The target is a toxin from Rhodopseudomonas, or possibly one domain of it.

Target sequence: MARKFRLSEQAEADLNSIWRYIASADVRAANGQIDRLTEAMDLLAEAPLAGRARPEFGAQLRSFFLRGYTIFYVVTPGGIEIARVLHERMDIDPADFS

Starting nanobody, numbered sequentially along the chain: QVQLQESGGGLVQPGGSLRLSCAASGRTSGRSAMSWFRQAPGKEREFVAVASFAVGIIFYADSVQGRFTVSRDDAKNTVYLQMNSLKPEDTAVYYCAIRVRIRRFEKKRYWGQGTQVTVSA

Here is the predicted structure of the unmutated complex.
């Protein structure tokens, strides 16, 4: 009924990797970063066009930057699907979205 | 476990203003995102605005951009929707909603009961 985000398998793996990296030093900080990222995903599901179109990486791909990470997603009938969550220092190419 | 109560609806003339309130109680974080939706007779519930004050993000539907403003009273766990320049097309039941985490990657949405806004000449 309400619009939702759905995590692709790779996006879920991305979030798990982010959590583990931060949690090695600070579990509260790791939980906080996941909370912020998934909160942004909730907001984007309600306003899918708020992110920037990224046709250079995929015809339907959009992105939204938050606190050192970029959320990549596509718009779906029920909301959005999260394709990847990548750190700002990572090189990005079209193969990351296959 | 979470309860939301909207207030501030009513009858107003075109061009008028109303301020809606959404008070949250129960097991909520003051950092949780809160959103506004509306449902006109015979239409699906539609997005109006969403705000996360913890991360400083506020998004509005195109149809209300520039006329509606979301704000928060930090002391009261209450979010407001200021509606200016109201049009007959804004007539609807307005709902607030909050998402609360229930699992690592899963949240549940809770809805208020709604408040009626009627804009008519």

All structures and outcomes here are computed predictions, not experimental measurements.

## Trial 1: Arg99Ala

Predicted binding after Arg99Ala is about the same. In the binder's CDR3, Arg99 forms salt bridges with target Asp42 and Glu46 and a hydrogen bond to the backbone of target Arg3. Alanine only grazes Asp42, and the contacts do not explain why this loss is tolerated. The starting design remains the baseline.

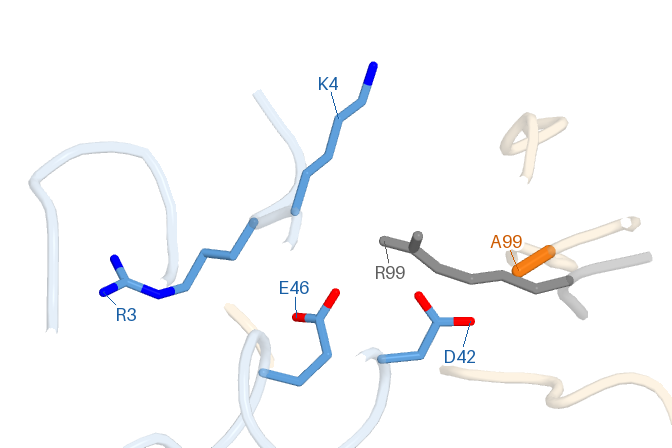
Arg99Ala with target Arg3, Lys4, Asp42 and Glu46, the old side chain in gray, the new in orange and target residues in blue. Only one of the repeated predictions is pictured each time, with dashes for its possible hydrogen bonds; the text goes by what most predictions agree on, which may be fewer bonds.

## Trial 2: Phe105Tyr

When introduced into this binder, Phe105Tyr is predicted to improve binding. Phe105, in CDR3, lies against target Leu7, Glu12, Leu15 and Ile34. Tyrosine adds a hydroxyl to the ring but makes no consistent contact in this model, and binder Arg104 loses its hydrogen bond to target Asn16. The contacts therefore leave the gain unexplained. Tyr105 enters the baseline.

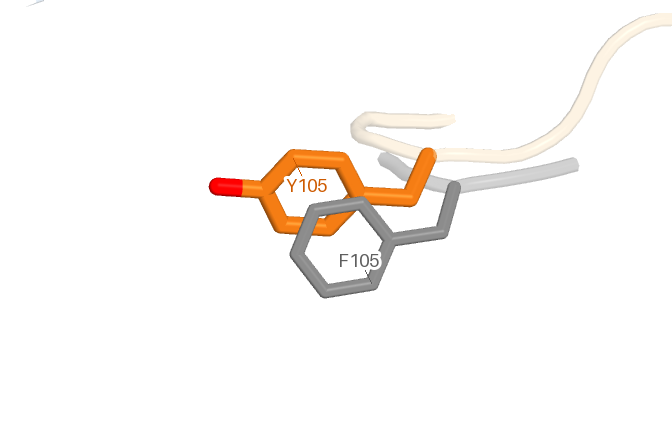
Phe105Tyr, with the old binder laid onto the new pose and no target residue close enough to draw.

## Trial 3: Val50Ala and Ser52Asp

The modelled consequence of Val50Ala with Ser52Asp is roughly preserved binding. Shortening CDR2 residue 50 removes most of its contact with target Leu43, while Asp52 replaces a hydrogen bond to target Glu39 with a nearby like charge. New contacts elsewhere, including binder Val55 with target Leu66, may offset these apparent costs. Neither substitution is kept.

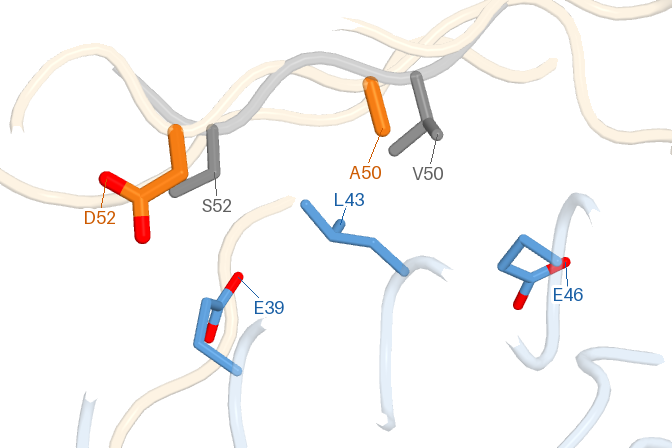
Val50Ala and Ser52Asp with target Glu39, Leu43 and Glu46.

## Trial 4: Val55Ile and Lys107Arg

All told, the Val55Ile and Lys107Arg variant is predicted to bind much more strongly. In CDR2, the larger Ile55 retains contact with target Arg36 and Glu39 and also reaches Ala40. In CDR3, Arg107 keeps the lysine's salt bridge with target Glu39 but rests against Asp42 instead of pairing with it. Binder Arg99 now bridges to Asp42, and binder Tyr105 meets target Phe5. A closer fit may underlie the gain, though neither substitution can be credited alone. Both join the baseline.

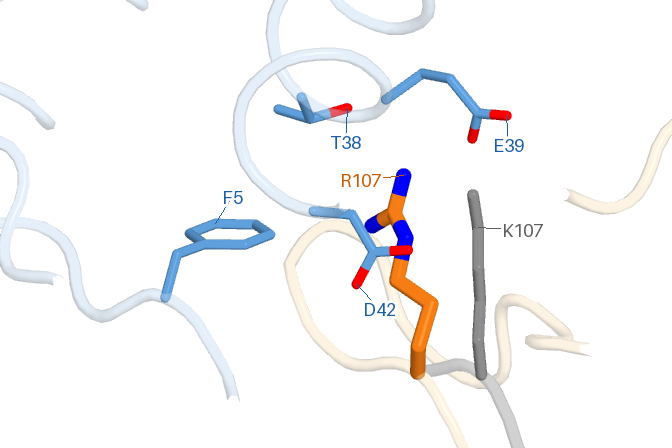
Lys107Arg with target Phe5, Thr38, Glu39 and Asp42.

## Trial 5: Arg31Asn and Ser52Phe

Computed binding after Arg31Asn and Ser52Phe is much weaker. Arg31, in CDR1, only brushes target Glu39, whereas binder Ser52 hydrogen-bonds to it and sits against target Leu43. The variant cannot be placed reliably on the target, so its contacts are unknown. A bulky ring may not fit where serine sits, but the two effects cannot be separated. The pair is dropped.

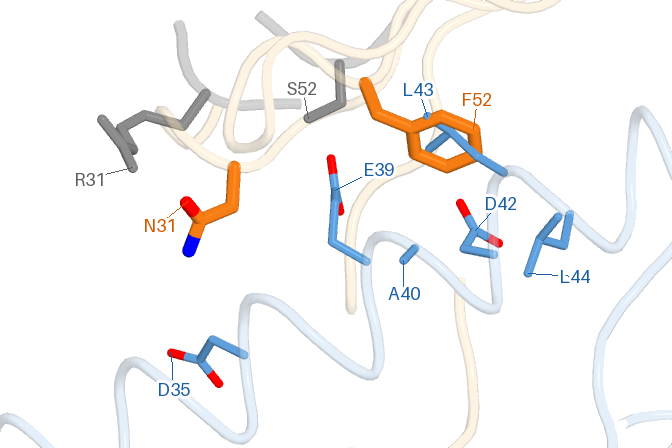
Arg31Asn and Ser52Phe laid onto the earlier pose, with target Asp35, Glu39, Ala40, Asp42, Leu43 and Leu44.

## Trial 6: Tyr105Leu

Introduced into the baseline, Tyr105Leu is expected to impair binding. Tyr105 now occupies a largely hydrophobic patch formed by target Phe5, Leu7, Leu15 and Thr38. Leucine no longer reaches Leu15, and polar contacts from binder Arg99 and Arg107 also lapse. The patch seems to need more reach than leucine offers, so tyrosine stays.

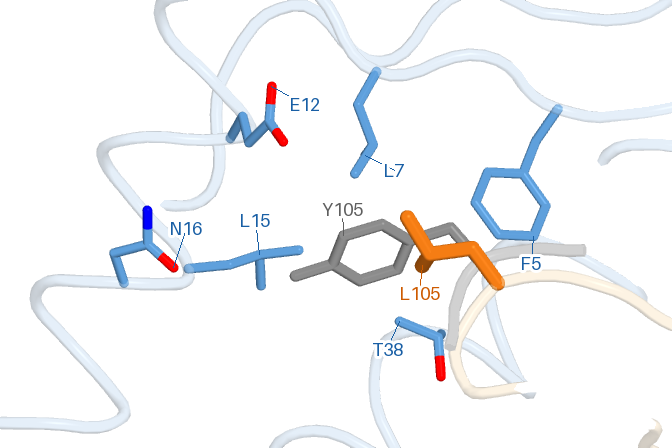
Tyr105Leu with target Phe5, Leu7, Glu12, Leu15, Asn16 and Thr38.

## Trial 7: Ala33Ser

The predicted consequence of Ala33Ser is essentially unchanged binding. Ala33, in CDR1, lightly touches target Glu39 and Leu43, and serine is just as loosely engaged with Asp42 and Leu43. Its hydroxyl finds no hydrogen-bond partner on the target. Binder Arg107 loses its salt bridge with Glu39 at no evident cost. The baseline keeps Ala33.

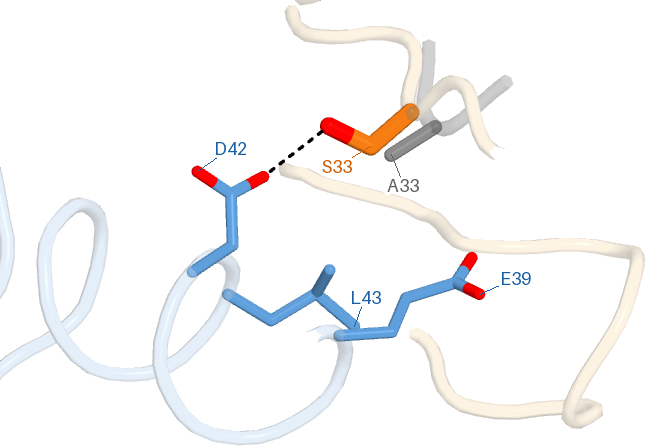
Ala33Ser with target Glu39, Asp42 and Leu43.

## Trial 8: Arg99Ala

Overall, the Arg99Ala variant of the current baseline is predicted to bind more weakly. Alanine again gives up the links to target Arg3, Asp42 and Glu46. This time binder Tyr105 also shifts from target Phe5 and Thr38 toward Glu12 and Asn16. The contrast with trial 1 suggests that the value of a long side chain here depends on the surrounding design. Arg99 is retained.

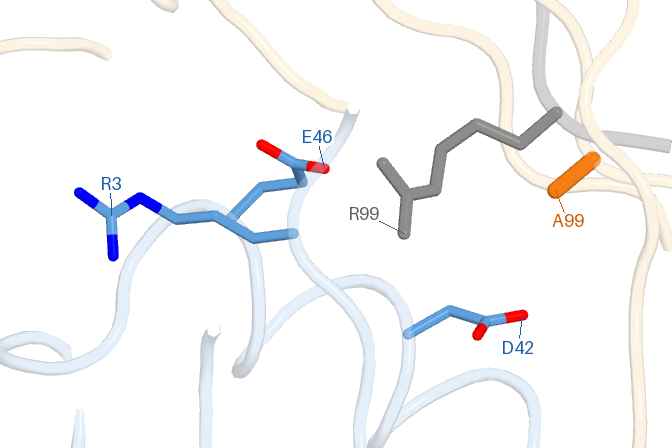
Arg99Ala with target Arg3, Asp42 and Glu46.

## Trial 9: Arg101Glu and Arg107Gly

Modelled binding after Arg101Glu and Arg107Gly is far weaker. These CDR3 arginines pair with target Asp35 and Glu39, respectively, and neither replacement holds a stable contact. Binder Arg99 also loses target Glu46. Glutamate is probably repelled by this acidic helix, and glycine may loosen the loop, but their shares of the loss are unknown. Both are discarded.

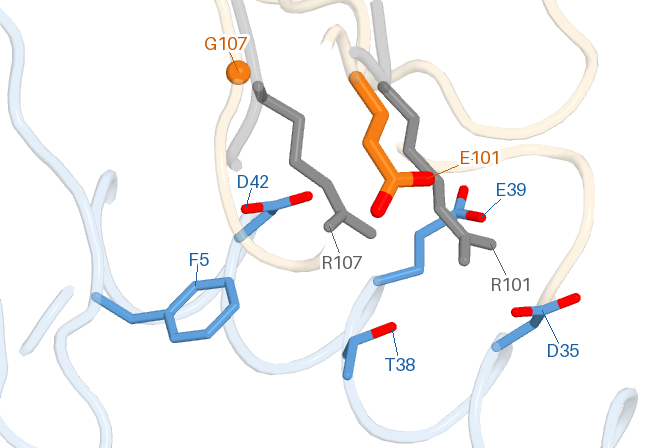
Arg101Glu and Arg107Gly with target Phe5, Asp35, Thr38, Glu39 and Asp42.

## Trial 10: Arg107Leu and Arg109Ala

Introduced together, Arg107Leu and Arg109Ala are predicted to impair binding severely. Leu107 still meets target Asp42 but cannot form a salt bridge with Glu39. Also in CDR3, Ala109 gives up the bridge to target Glu46 and only skims Ala2. Binder Phe59 loses target Leu43 and Leu44 as well, suggesting that the disturbance spreads to CDR2. Neither substitution can be blamed alone, and the baseline stands.

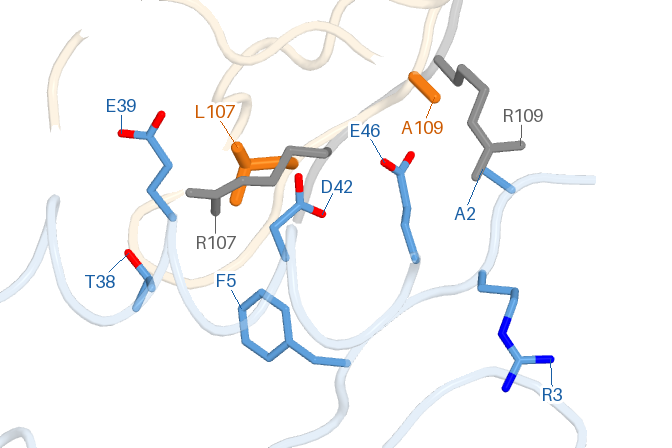
Arg107Leu and Arg109Ala with target Ala2, Arg3, Phe5, Thr38, Glu39, Asp42 and Glu46.

## Trial 11: Phe59Ala

The computed consequence of Phe59Ala is greatly weakened binding. The CDR2 ring nestles among target Leu43, Leu44, Ala47, Ala50 and Phe64, while alanine retains only a faint touch on Ala47. Leaving this nonpolar surface uncovered probably accounts for the loss, which new contacts from binder Tyr105 and Arg107 do not repair. Phe59 stays.

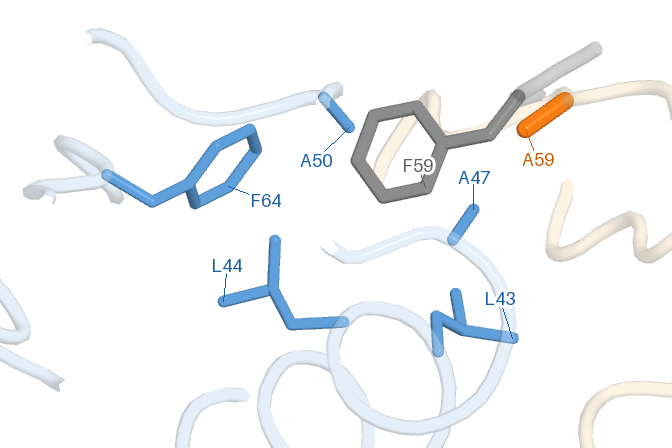
Phe59Ala with target Leu43, Leu44, Ala47, Ala50 and Phe64.

## Trial 12: Ile57Val

On balance, the Ile57Val variant is predicted to bind much as the baseline does. Both CDR2 side chains contact target Leu43 and Phe64, so isoleucine's extra carbon appears dispensable. The hydrogen bond from binder Arg99 to target Arg3 disappears without a clear penalty. Ile57 is retained.

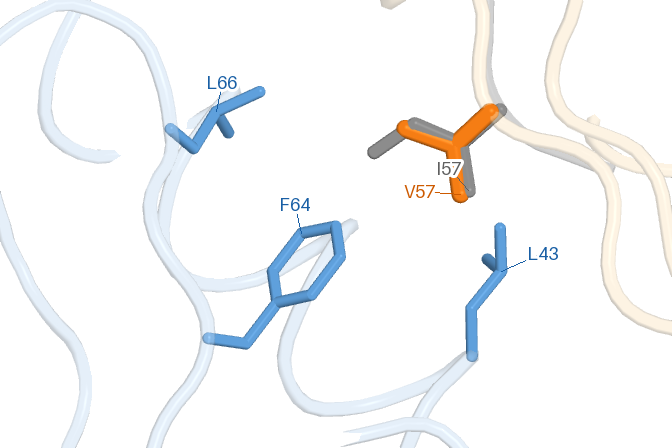
Ile57Val with target Leu43, Phe64 and Leu66.

## Trial 13: Arg101Asn

Predicted binding after Arg101Asn is weaker. The shorter, neutral asparagine loses the salt bridge with target Asp35 and finds no lasting partner. Binder Tyr105 also loses target Phe5, and binder Arg107 exchanges its bridge to target Glu39 for a hydrogen bond to Thr38. Together with trial 9, this suggests that position 101 benefits from a long, positive side chain. The baseline keeps Arg101.

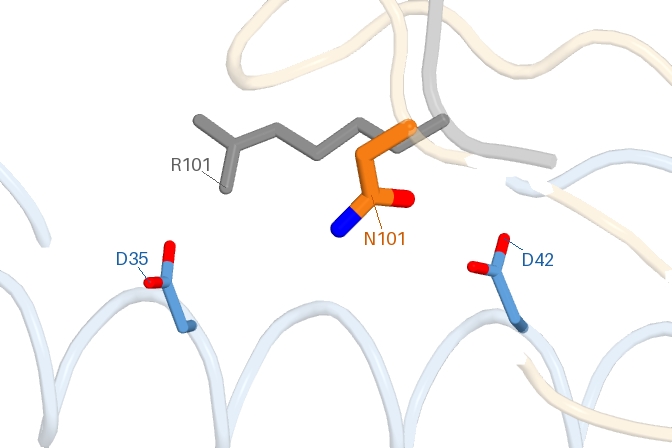
Arg101Asn with target Asp35 and Asp42.

## Trial 14: Arg107Asn

When introduced into this binder, Arg107Asn has little effect on modelled binding. Asparagine gives up the salt bridge with target Glu39 but hydrogen-bonds to Asp42. Binder Arg101 meanwhile switches its own bridge from target Asp35 to Asp42. The acidic surface seems to offer alternative partners, making a charge at 107 optional. The substitution is not kept.

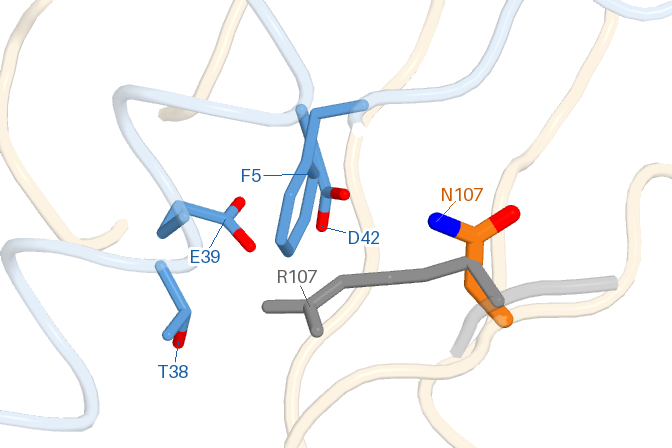
Arg107Asn with target Phe5, Thr38, Glu39 and Asp42.

## Trial 15: Met34Ile

The expected consequence of Met34Ile is largely preserved binding. Neither side chain at this CDR1 position makes persistent contact with the target. Residue 34 usually points into a nanobody's core, where a hydrophobic exchange plausibly leaves the interface alone. Met34 remains.

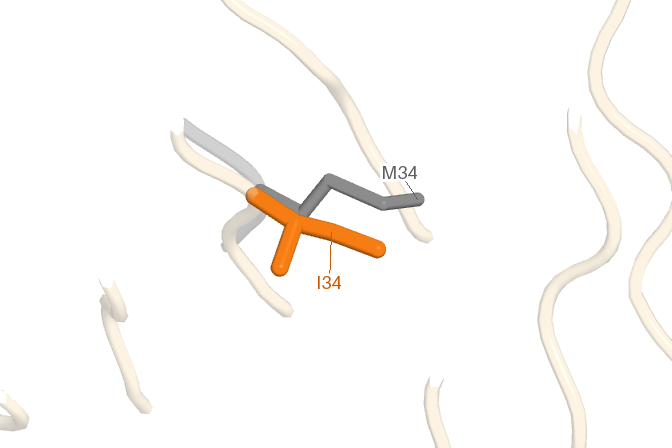
Met34Ile, with no target residue close enough to draw.

## Trial 16: Arg107Met

All told, the Arg107Met variant is predicted to bind about as well as the baseline. Methionine lies along target Glu39 and Asp42 without a salt bridge, while binder Arg101 gains hydrogen bonds to target Thr38 and the Asp35 backbone. Since both asparagine and methionine are tolerated, the large losses in trials 9 and 10 are unlikely to stem from the missing charge at 107 alone. Arg107 stays.

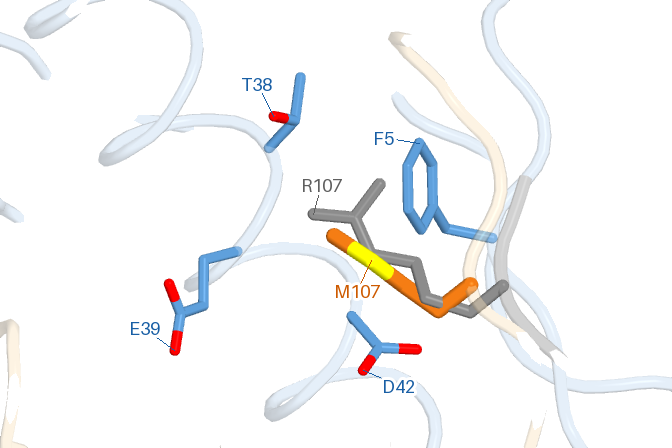
Arg107Met with target Phe5, Thr38, Glu39 and Asp42.

## Trial 17: Arg99Ser and Arg109Met

Computed binding after Arg99Ser and Arg109Met is weaker. Ser99 hydrogen-bonds to target Asp42 but falls short of Glu46, and Met109 trades its salt bridge with Glu46 for a glancing contact with target Ala2. Leaving Glu46 without either partner is a plausible cause, although the substitutions are not separated here. Neither is carried forward.

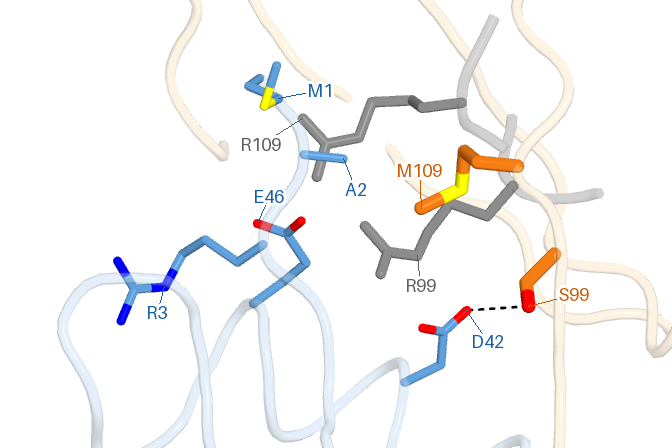
Arg99Ser and Arg109Met with target Met1, Ala2, Arg3, Asp42 and Glu46.

## Trial 18: Arg99Tyr

Introduced into the baseline, Arg99Tyr is predicted to improve binding. Tyrosine forgoes the arginine's links to target Arg3 and Asp42, but rests against Glu46 and hydrogen-bonds to it. Binder Tyr105 leaves target Phe5, gaining contact with Glu12 and a hydrogen bond to Asn16. A similar shift accompanies the loss in trial 8, so it is unlikely to explain the gain by itself. Set beside alanine and serine, tyrosine suggests that reaching Glu46 matters more here than carrying a charge. Tyr99 enters the baseline.

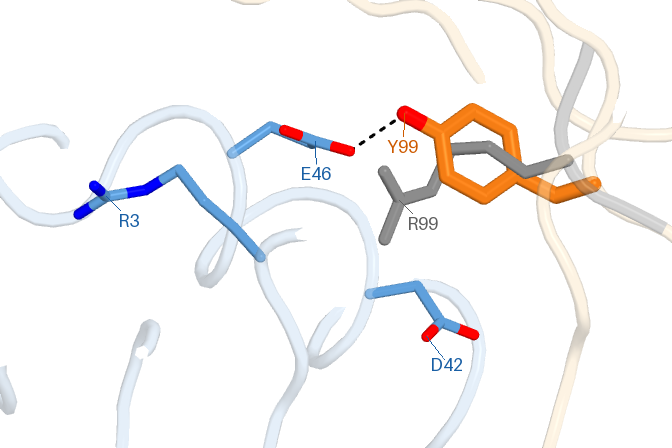
Arg99Tyr with target Arg3, Asp42 and Glu46.

## The final design

The best design carries Val55Ile, Arg99Tyr, Phe105Tyr and Lys107Arg. Its interface is modelled with confidence, and it is predicted to bind far more strongly than the starting nanobody.

Final sequence: QVQLQESGGGLVQPGGSLRLSCAASGRTSGRSAMSWFRQAPGKEREFVAVASFAIGIIFYADSVQGRFTVSRDDAKNTVYLQMNSLKPEDTAVYYCAIYVRIRRYERKRYWGQGTQVTVSA

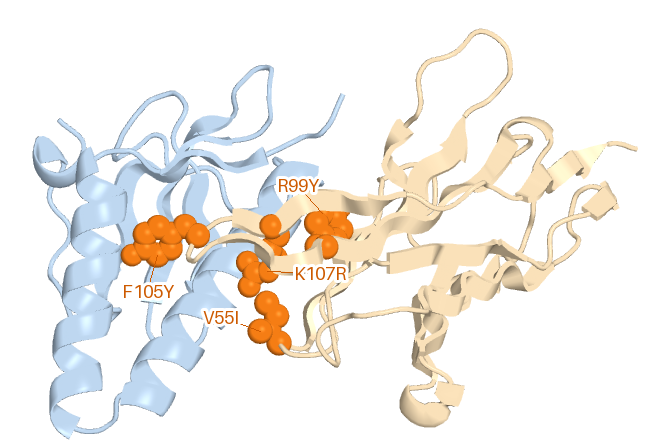
The whole final complex, with the target pale blue, the binder pale orange and the side chains that differ from the start as orange spheres.

The predictions favor a binder that covers two nonpolar patches and complements the acidic helix running between them. Binder Phe59 supplies a large hydrophobic ring to the patch around target Leu43 and Phe64, with isoleucine or valine beside it at 57. At the patch around target Leu7 and Leu15, binder position 105 does better with tyrosine than with phenylalanine or leucine.

Along the helix, the models favor arginine at binder position 101 near target Asp35, and tyrosine at 99 against target Glu46. Binder Arg109 also pairs with Glu46 and is worth retaining, though it is never changed alone. Ile55 and Arg107 are favored as a pair, yet 107 also accepts asparagine or methionine, and positions 33 and 34 tolerate conservative changes.

The predictions argue against shrinking Phe59, shortening residue 99 in the improved design, neutralizing Arg101, or removing two CDR3 arginines at once. Bulk at 52 and a negative charge at 101 are also suspect, although each is seen only alongside another substitution.